# A Minibinder Against a Chloroflexota NADH-Quinone Oxidoreductase

The target was an NADH-quinone oxidoreductase from Chloroflexota, possibly a single domain of it, with the sequence: MAEQPPRPHRREEAPTAGPALDERGTALMALLADRLATFQPQTAAVLDEVVVTVPRERLVEVLELLKGDEQLDFNYLRCLSVVDYKTYFEVVYHLWSLAKRHKAVVKVRVPYEDAKTPSVIPVYRGADWYEREGHDLFGLMFEGHPNLKPLLLYEGFDGYPGRKSFPFHEYNEW

The starting design was a 72-residue minibinder: GNAKITRQELIDYILKKREKLVQEFLDEVAAQASPDDDENDLDDDSPAFQRRQLPDFLESFKETLKIIEENR

Co-folded model of the target and the binder:
């Protein structure tokens, strides 16, 4: 994956000076790597969070495991976001264990030419609106979502305004 | 013709839509609630758990608006 900064400034700069994994986070990363070993995970620390990337085809199985495992107990989907990398999307699941007081991030990559991924509503009911938002803004299909109707956009809206390529009207007067 | 939309016009629409979505969410949770519901229920289907999600969803709207604003 070739990372190019597409803009002059990478948002508000707070890179390596920010928080890092502590001992609990390091133990969690090891536990996640162990429990998810058969799912082809890519596990990393990004600032103070453990991040696991898995194939989208295994997403629901992974989330079921993370929610059901007694030591992991990720019972709360804090949010779901979509990142547009111009040739693929990354769908980012921020998970918390309310009881264990730990958090992790799960990511899947979704190619532009096949912009679909399984709905995670069977695991996290709270994904409903986030998936509808992702569909509206980016055109992702969340397979199995029972009601993937527009959430934010009006009926008949043409295009996906979350994509960097969306042609917003500019007021330049000519 | 085909009217194009500005970022600000879409942002204004989304903000108005957000108000309606919040009311729909609150109505849905209220329809499921009972006067004696516990506030510490961790069941994913409980009204208390669902109400916990609203602030986080509203925070996500801030990121949505930021994406649209910065998409230049």
């Amino acid at each position: 994956m070739a990372e190019q900064p597409p803009r002059p400034h990478r948002r508000e700069e707070a890179p390596t000076a920010g928080p890092a994994l502590d001992e609990r986070g390091t133990a969690l990363m090891a536990l996640l790597a162990d429990r998810l070993a058969t799912f082809q995970p890519q596990t990393a620390a990004v600032l103070d969070e453990v991040v696991v990337t898995v194939p989208r085809e295994r997403l629901v199985e992974v989330l079921e495991l993370l929610k059901g495992d007694e030591q992991l107990d990720f019972n709360y989907l804090r949010c779901l976001s979509v990142v547009d990398y111009k040739t693929y999307f990354e769908v980012v699941y921020h998970l918390w264990s309310l009881a264990k007081r730990h958090k992790a991030v799960v990511k899947v990559r979704v190619p532009y030419e096949d912009a679909k991924t399984p709905s995670v509503i069977p695991v996290y009911r709270g994904a409903d609106w986030y998936e509808r938002e992702g569909h509206d803004l980016f055109g992702l299909m969340f397979e199995g979502h029972p009601n993937l109707k527009p959430l934010l956009l009006y009926e008949g809206f043409d295009g996906y305004p979350g994509r960097k390529s969306f042609p917003f009207h500019e007021y330049n007067e000519w | 013709g085909n009217a194009k939309i500005t970022r600000q016009e879409l942002i204004d629409y989304i903000l108005k839509k957000r108000e309606k979505l919040v009311q729909e969410f609150l109505d849905e949770v209220a329809a499921q609630a009972s006067p004696d519901d516990d506030e510490n229920d961790l069941d994913d289907d409980s009204p208390a758990f669902q109400r916990r999600q609203l602030p986080d969803f509203l925070e996500s709207f801030k990121e949505t608006l930021k994406i649209i604003e910065e998409n230049r």

The site combined a target strand carrying Tyr76 and Arg78, a helical surface bearing Arg125, Trp129, Tyr130 and Glu133, and loops spanning Leu151 to Tyr171. The binder's N-terminus and first helix lay mainly along those loops, its second helix crossed the strand and helical surface, and its connecting loop reached target Arg125.

All structures and outcomes described here are computed predictions, untested by experiment. Each design was compared with its parent, the best design up to that point.

## Gln32Ser/Asp56Asn

Binder Gln32, in the first helix, had no persistent contact with the target. Asp56, in the second, lay against target Tyr76 and Arg78, with a hydrogen bond to the tyrosine and a salt bridge to the arginine.

The design was expected to be a weaker binder and was set aside. Ser32 remained out of contact, while Asn56 hydrogen-bonded to both target residues but could not form the salt bridge. Loss of the charge was the likelier cause, although serine may also have destabilized the helix.

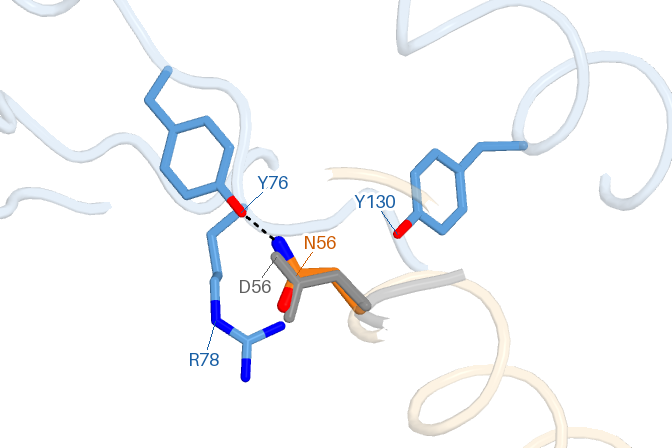
Binder Asp56Asn, with the old side chain in gray, the new one in orange, and target Tyr76, Arg78 and Tyr130 in blue. These views use one predicted model apiece and draw its polar contacts as dashes; some don't hold up in repeat predictions, and the text doesn't count them.

## Leu42Val/Asp44Lys

In the binder's connecting loop, Leu42 grazed target Asn75 and Leu98. Asp44 formed a salt bridge with target Lys67 and rested on target Arg125, hydrogen-bonding to its backbone.

The pair was predicted to be harmless but offered no advantage, so the parent stayed. Val42 settled against Asn75 and Leu98, whereas Lys44 found no lasting partner. Either the aspartate's interactions were dispensable or gains elsewhere offset their loss.

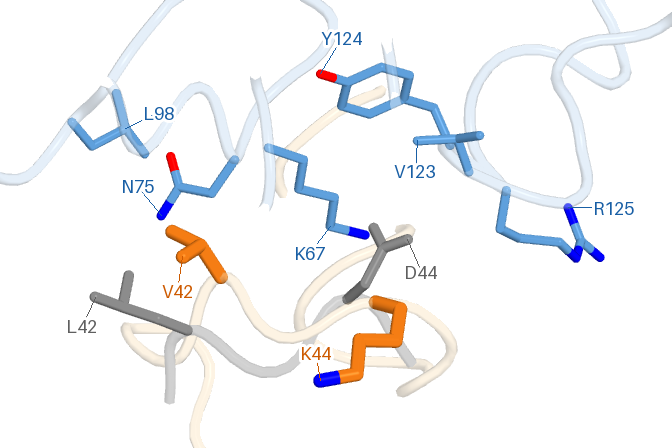
Binder Leu42Val/Asp44Lys, with target Lys67, Asn75, Leu98 and Arg125.

## Phe25Tyr/Arg72Phe

Phe25, in the binder's first helix, leaned on target Trp129. The binder's C-terminal Arg72 made no regular contact.

This design ranked lower and was dropped. Tyr25 still met Trp129, Phe72 only brushed target Lys164 and Phe166, and binder Phe49 parted from target Leu98. A poorly buried terminal ring may have been unfavorable, but this comparison could not separate the replacements.

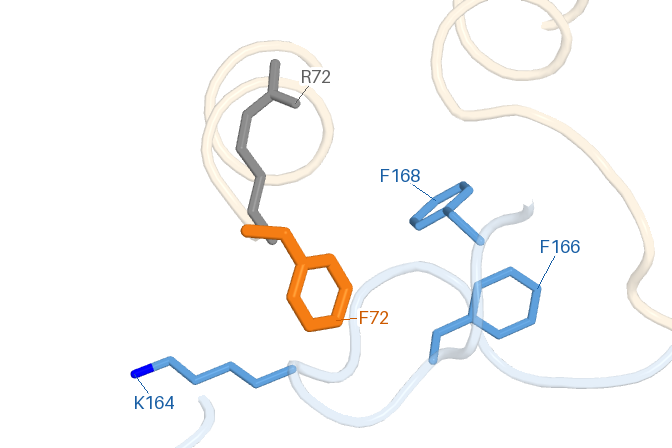
Binder Arg72Phe, with target Lys164, Phe166 and Phe168.

## Tyr13Met

Binder Tyr13, in the first helix, sat against target Leu153 and Tyr154.

Methionine was expected to leave affinity about the same and was not adopted. It kept Tyr154 and exchanged Leu153 for target Phe157, suggesting that a flexible nonpolar chain could stand in for the ring.

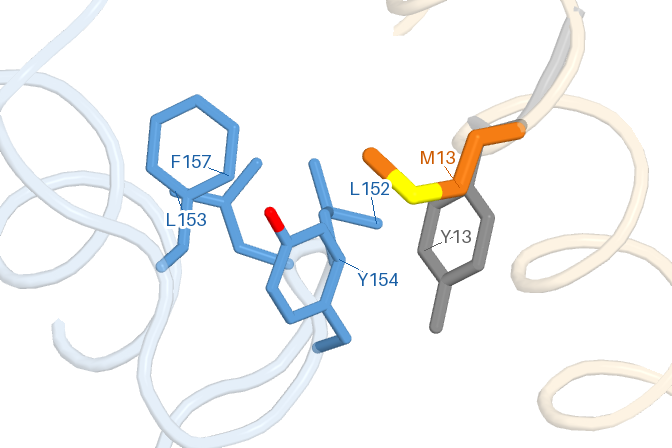
Binder Tyr13Met, with target Leu152, Leu153, Tyr154 and Phe157.

## Ile5Glu/Asp56Tyr

Ile5, in the binder's N-terminal loop, touched target Phe157 and Phe168 and shared a backbone hydrogen bond with target His169. Binder Asp56 engaged target Tyr76 and Arg78.

Together the replacements were predicted to diminish binding, and the parent was retained. Glu5 kept the backbone bond but left both phenylalanines for a hydrogen bond to target Tyr154. Tyr56 lay against Tyr76 and Arg78 without the hydrogen bond or salt bridge. Either the lost nonpolar contact or the lost charge pairing could have been responsible.

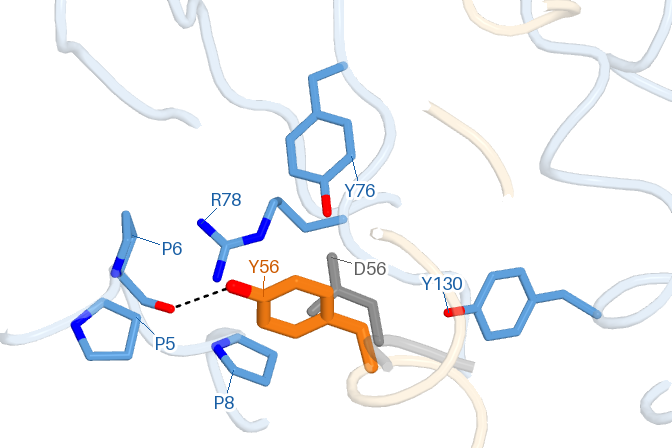
Binder Asp56Tyr, with target residues including Tyr76, Arg78 and Tyr130.

## Lys4Arg/Phe25Tyr

Binder Lys4, in the N-terminal loop, made glancing contact with target His169, and binder Phe25 rested on target Trp129.

The design ranked level with the parent, which stayed. Arg4 hydrogen-bonded to the backbone of target Pro167 and Phe168, and Tyr25 preserved the tryptophan contact, so the added bonds brought no evident net benefit. The apparent tolerance of Tyr25 also pointed tentatively to Arg72Phe as the earlier liability.

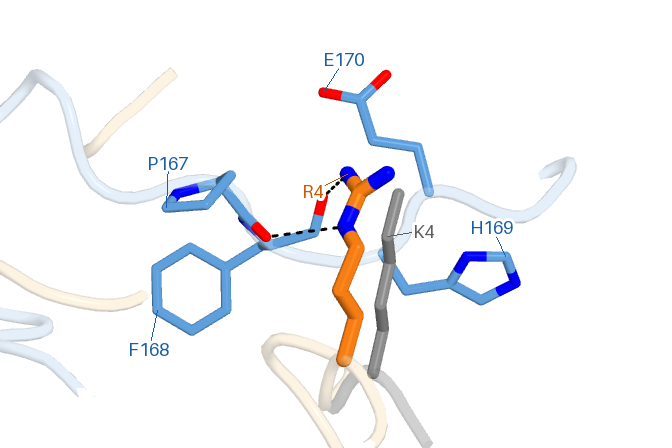
Binder Lys4Arg, with target Pro167, Phe168, His169 and Glu170.

## Tyr13Leu

Leucine replaced binder Tyr13, the first-helix neighbor of target Leu153 and Tyr154.

Predicted binding was essentially unchanged, and the tyrosine was kept. Leu13 held only the Tyr154 contact. Taken with methionine, this implied that neither the aromatic ring nor its hydroxyl was essential.

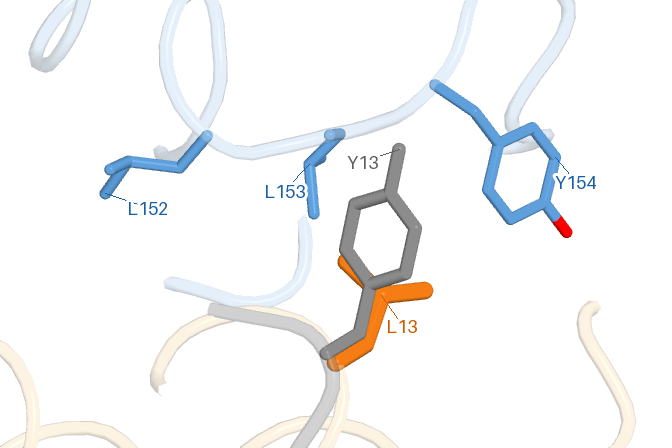
Binder Tyr13Leu, with target Leu152, Leu153 and Tyr154.

## Leu21Trp

Leu21, in the binder's first helix, covered a nonpolar patch formed by target Trp129 and Leu151.

The replacement was predicted to be neutral and was not carried forward. Trp21 met the same partners, while binder Leu54 gained contact with Trp129 and binder Phe49 lost target Leu98. The patch apparently had room for extra bulk without rewarding it.

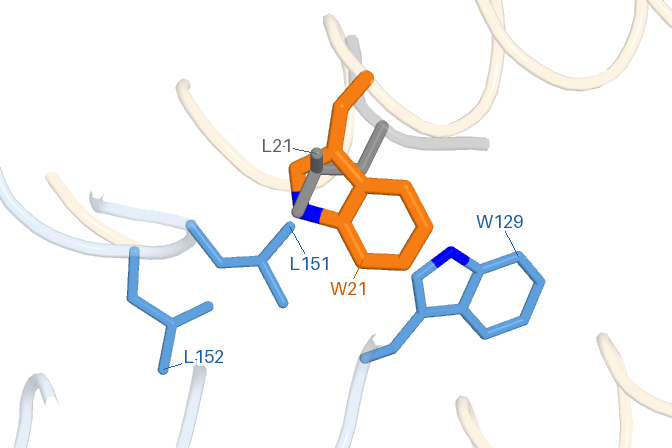
Binder Leu21Trp, with target Trp129, Leu151 and Leu152.

## Asp45Glu

Binder Asp45, in the connecting loop, formed a salt bridge with target Arg125.

The design was expected to bind about as well as the parent, which remained in place. Glu45 touched the arginine but no longer formed the bridge. As at position 44, a precise ion pair in this loop seemed to matter little.

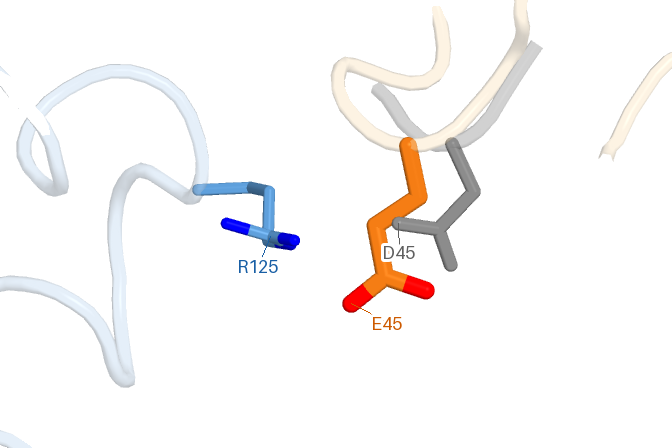
Binder Asp45Glu, with target Arg125.

## Asp56Leu/Phe61His

Both positions lay in the binder's second helix, where Asp56 bonded to target Tyr76 and Arg78, and Phe61 abutted target Leu152.

The combination was expected to reduce affinity and was discarded. Leu56 kept both neighbors but neither polar bond, and His61 only skimmed target Glu133 and Leu152. Every design lacking Asp56 had now ranked lower, which suggested a need for its negative charge, although each had carried a second replacement.

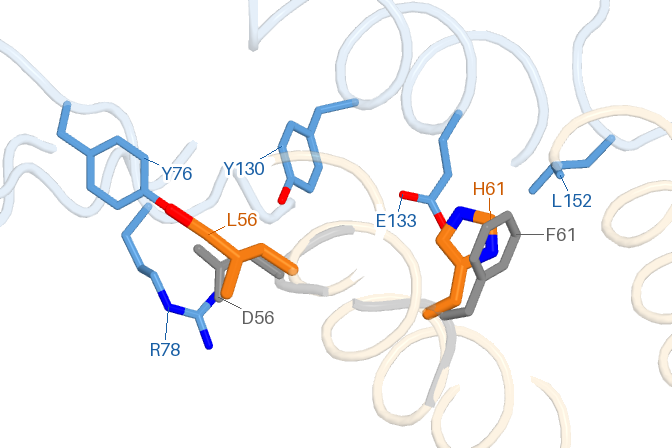
Binder Asp56Leu/Phe61His, with target Tyr76, Arg78, Glu133 and Leu152.

## Lys4Asp/Phe61Tyr

Binder Lys4 lay at the fringe of target His169, and binder Phe61 lay against target Leu152.

The ranking hardly moved, and neither replacement was kept. Asp4 and Tyr61 reproduced the old contacts, while binder Asn2 reached target Phe166 and Pro167, and binder Ala3 made a backbone hydrogen bond with target Asp158. Tolerance of a charge reversal fitted a peripheral role for position 4.

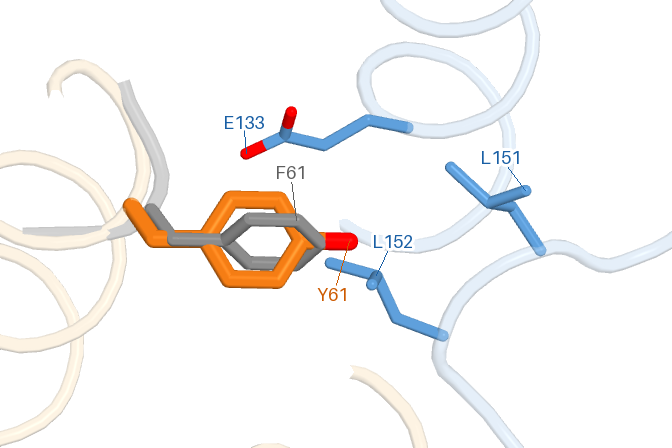
Binder Phe61Tyr, with target Glu133, Leu151 and Leu152.

## Arg18Ala

Arg18, in the binder's first helix, had no sustained contact with the target.

Alanine was predicted to boost binding, and this design became the parent. Ala18 made no contact either. Elsewhere, binder Phe57 gained a backbone hydrogen bond to target Tyr130, binder Ile68 took over from Thr64 against target Leu137, and binder Phe49 left target Leu98. These shifts did not clearly explain the gain; alanine's strong helix preference may have steadied the fold.

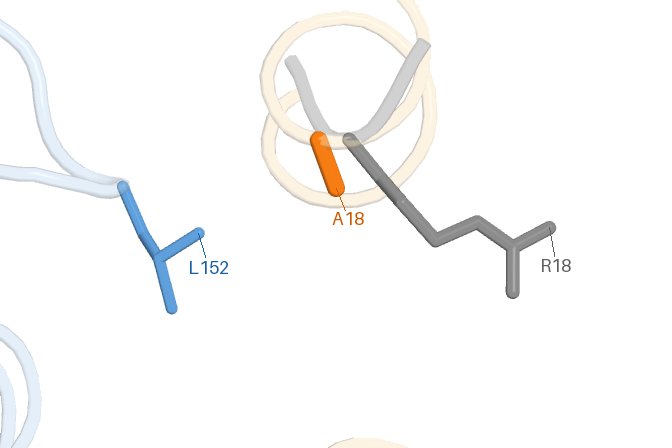
Binder Arg18Ala, with target Leu152.

## Phe25Arg

In the parent carrying Ala18, binder Phe25 still rested on target Trp129.

The arginine design was expected to be a stronger binder and was carried forward. Arg25 also lay on Trp129, which binder Leu54 now touched. Binder Gln53 and Phe61 reached target Gly126 and Glu133, respectively, though some other second-helix contacts lapsed. A cation–π interaction with the indole ring was a plausible reason, since neither phenylalanine nor tyrosine could offer the positive charge.

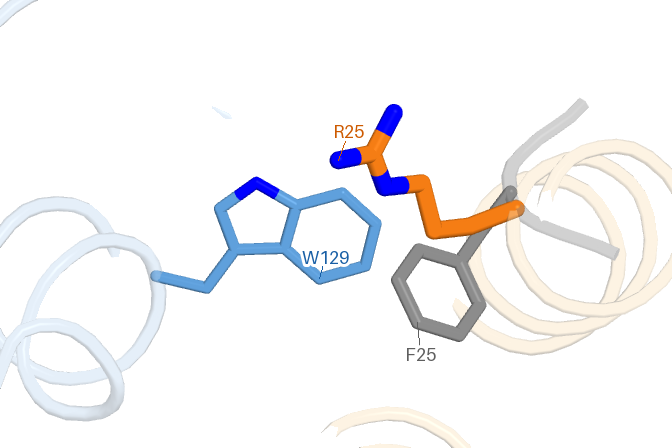
Binder Phe25Arg, with target Trp129.

## Lys4Gly/Phe61Thr

In the parent carrying Ala18 and Arg25, binder Lys4 had no stable contact, while binder Phe61 pressed against target Glu133 and Leu152.

The pair was predicted to be helpful, and both replacements were adopted. Gly4 lightly touched target His169. Thr61 gave up Leu152 and hydrogen-bonded to Glu133, as binder Thr64 lost its own bond to that residue. Binder Gln53 gained a hydrogen bond to target Tyr130, and binder Asn2 and Leu10 added contacts with target Asp158 and Leu153. A small hydroxyl side chain may have suited the carboxylate better than a ring, and glycine may have freed the N-terminus, but neither effect was isolated.

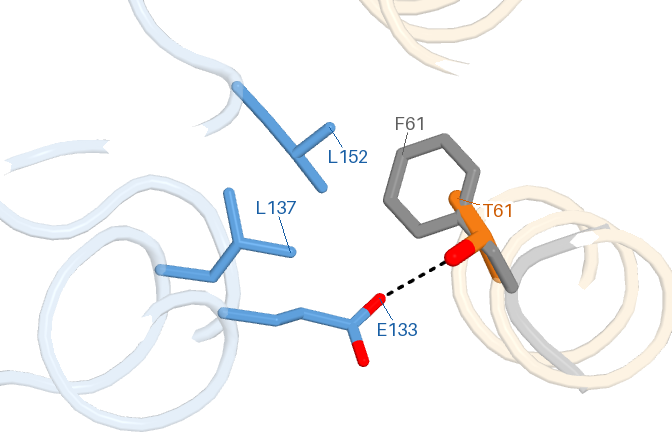
Binder Phe61Thr, with target Glu133, Leu137 and Leu152.

## Asn2Ser/Arg52Leu

Binder Asn2, near the N-terminus, touched target Phe157 and Asp158 and hydrogen-bonded to the latter's backbone. Arg52, in the binder's second helix, lay along target Tyr76 and Leu98, with a backbone hydrogen bond to the tyrosine.

No appreciable change in affinity was expected, and the parent stood. Ser2 and Leu52 preserved both hydrogen bonds and the contacts with Phe157 and Tyr76, though Leu52 no longer reached Leu98. The retained interactions probably sufficed.

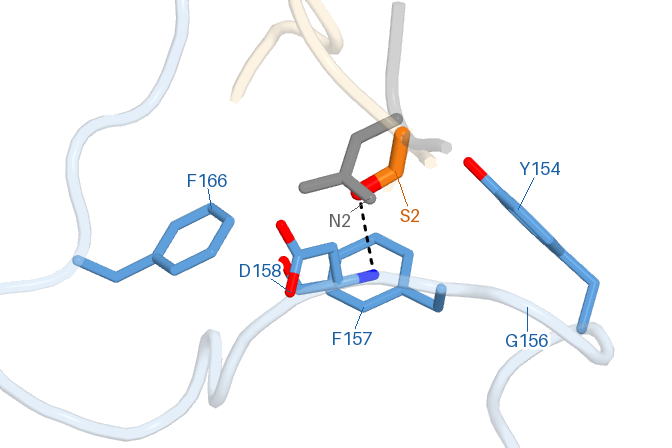
Binder Asn2Ser, with target residues including Phe157 and Asp158.

## What the Target Favored

The best design carried Lys4Gly/Arg18Ala/Phe25Arg/Phe61Thr. It ranked far higher than the start, and its interface was modelled with confidence.

Its sequence was: GNAGITRQELIDYILKKAEKLVQERLDEVAAQASPDDDENDLDDDSPAFQRRQLPDFLESTKETLKIIEENR

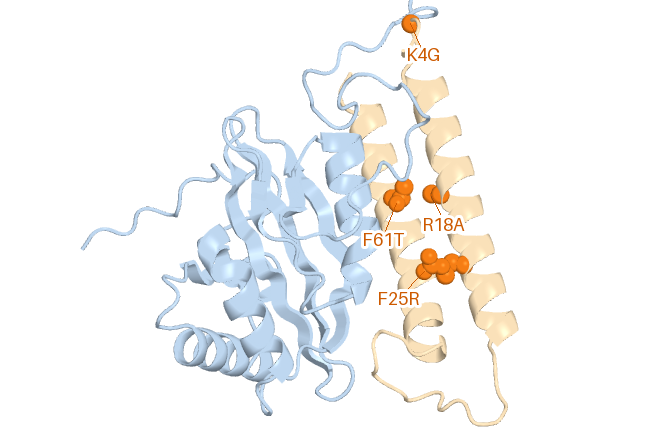
The whole final complex, with the target in pale blue, the binder in pale orange and the side chains that differ from the start as orange spheres.

The predictions favored a broad nonpolar face with a few well-placed polar groups. Binder Leu10, Ile14 and Ile68 covered the target's loops, Leu21, Leu54 and Phe57 gathered around target Trp129, and Phe49 met target Tyr76, although most of these positions were never varied. Binder Ile5 added a backbone hydrogen bond to target His169.

The preferred polar groups were aspartate at binder position 56, facing target Arg78, and arginine at 25, against target Trp129. Threonine at 61, bonded to target Glu133, was favored together with glycine at 4, and alanine was preferred to arginine at the noncontacting position 18. Binder positions 13 and 21 accepted other nonpolar side chains, and the connecting loop's salt bridges appeared dispensable.

The predictions argued most consistently against removing the charge of binder Asp56. Glutamate at 5, histidine at 61 and phenylalanine at 72 also warranted caution, though each appeared only alongside another replacement.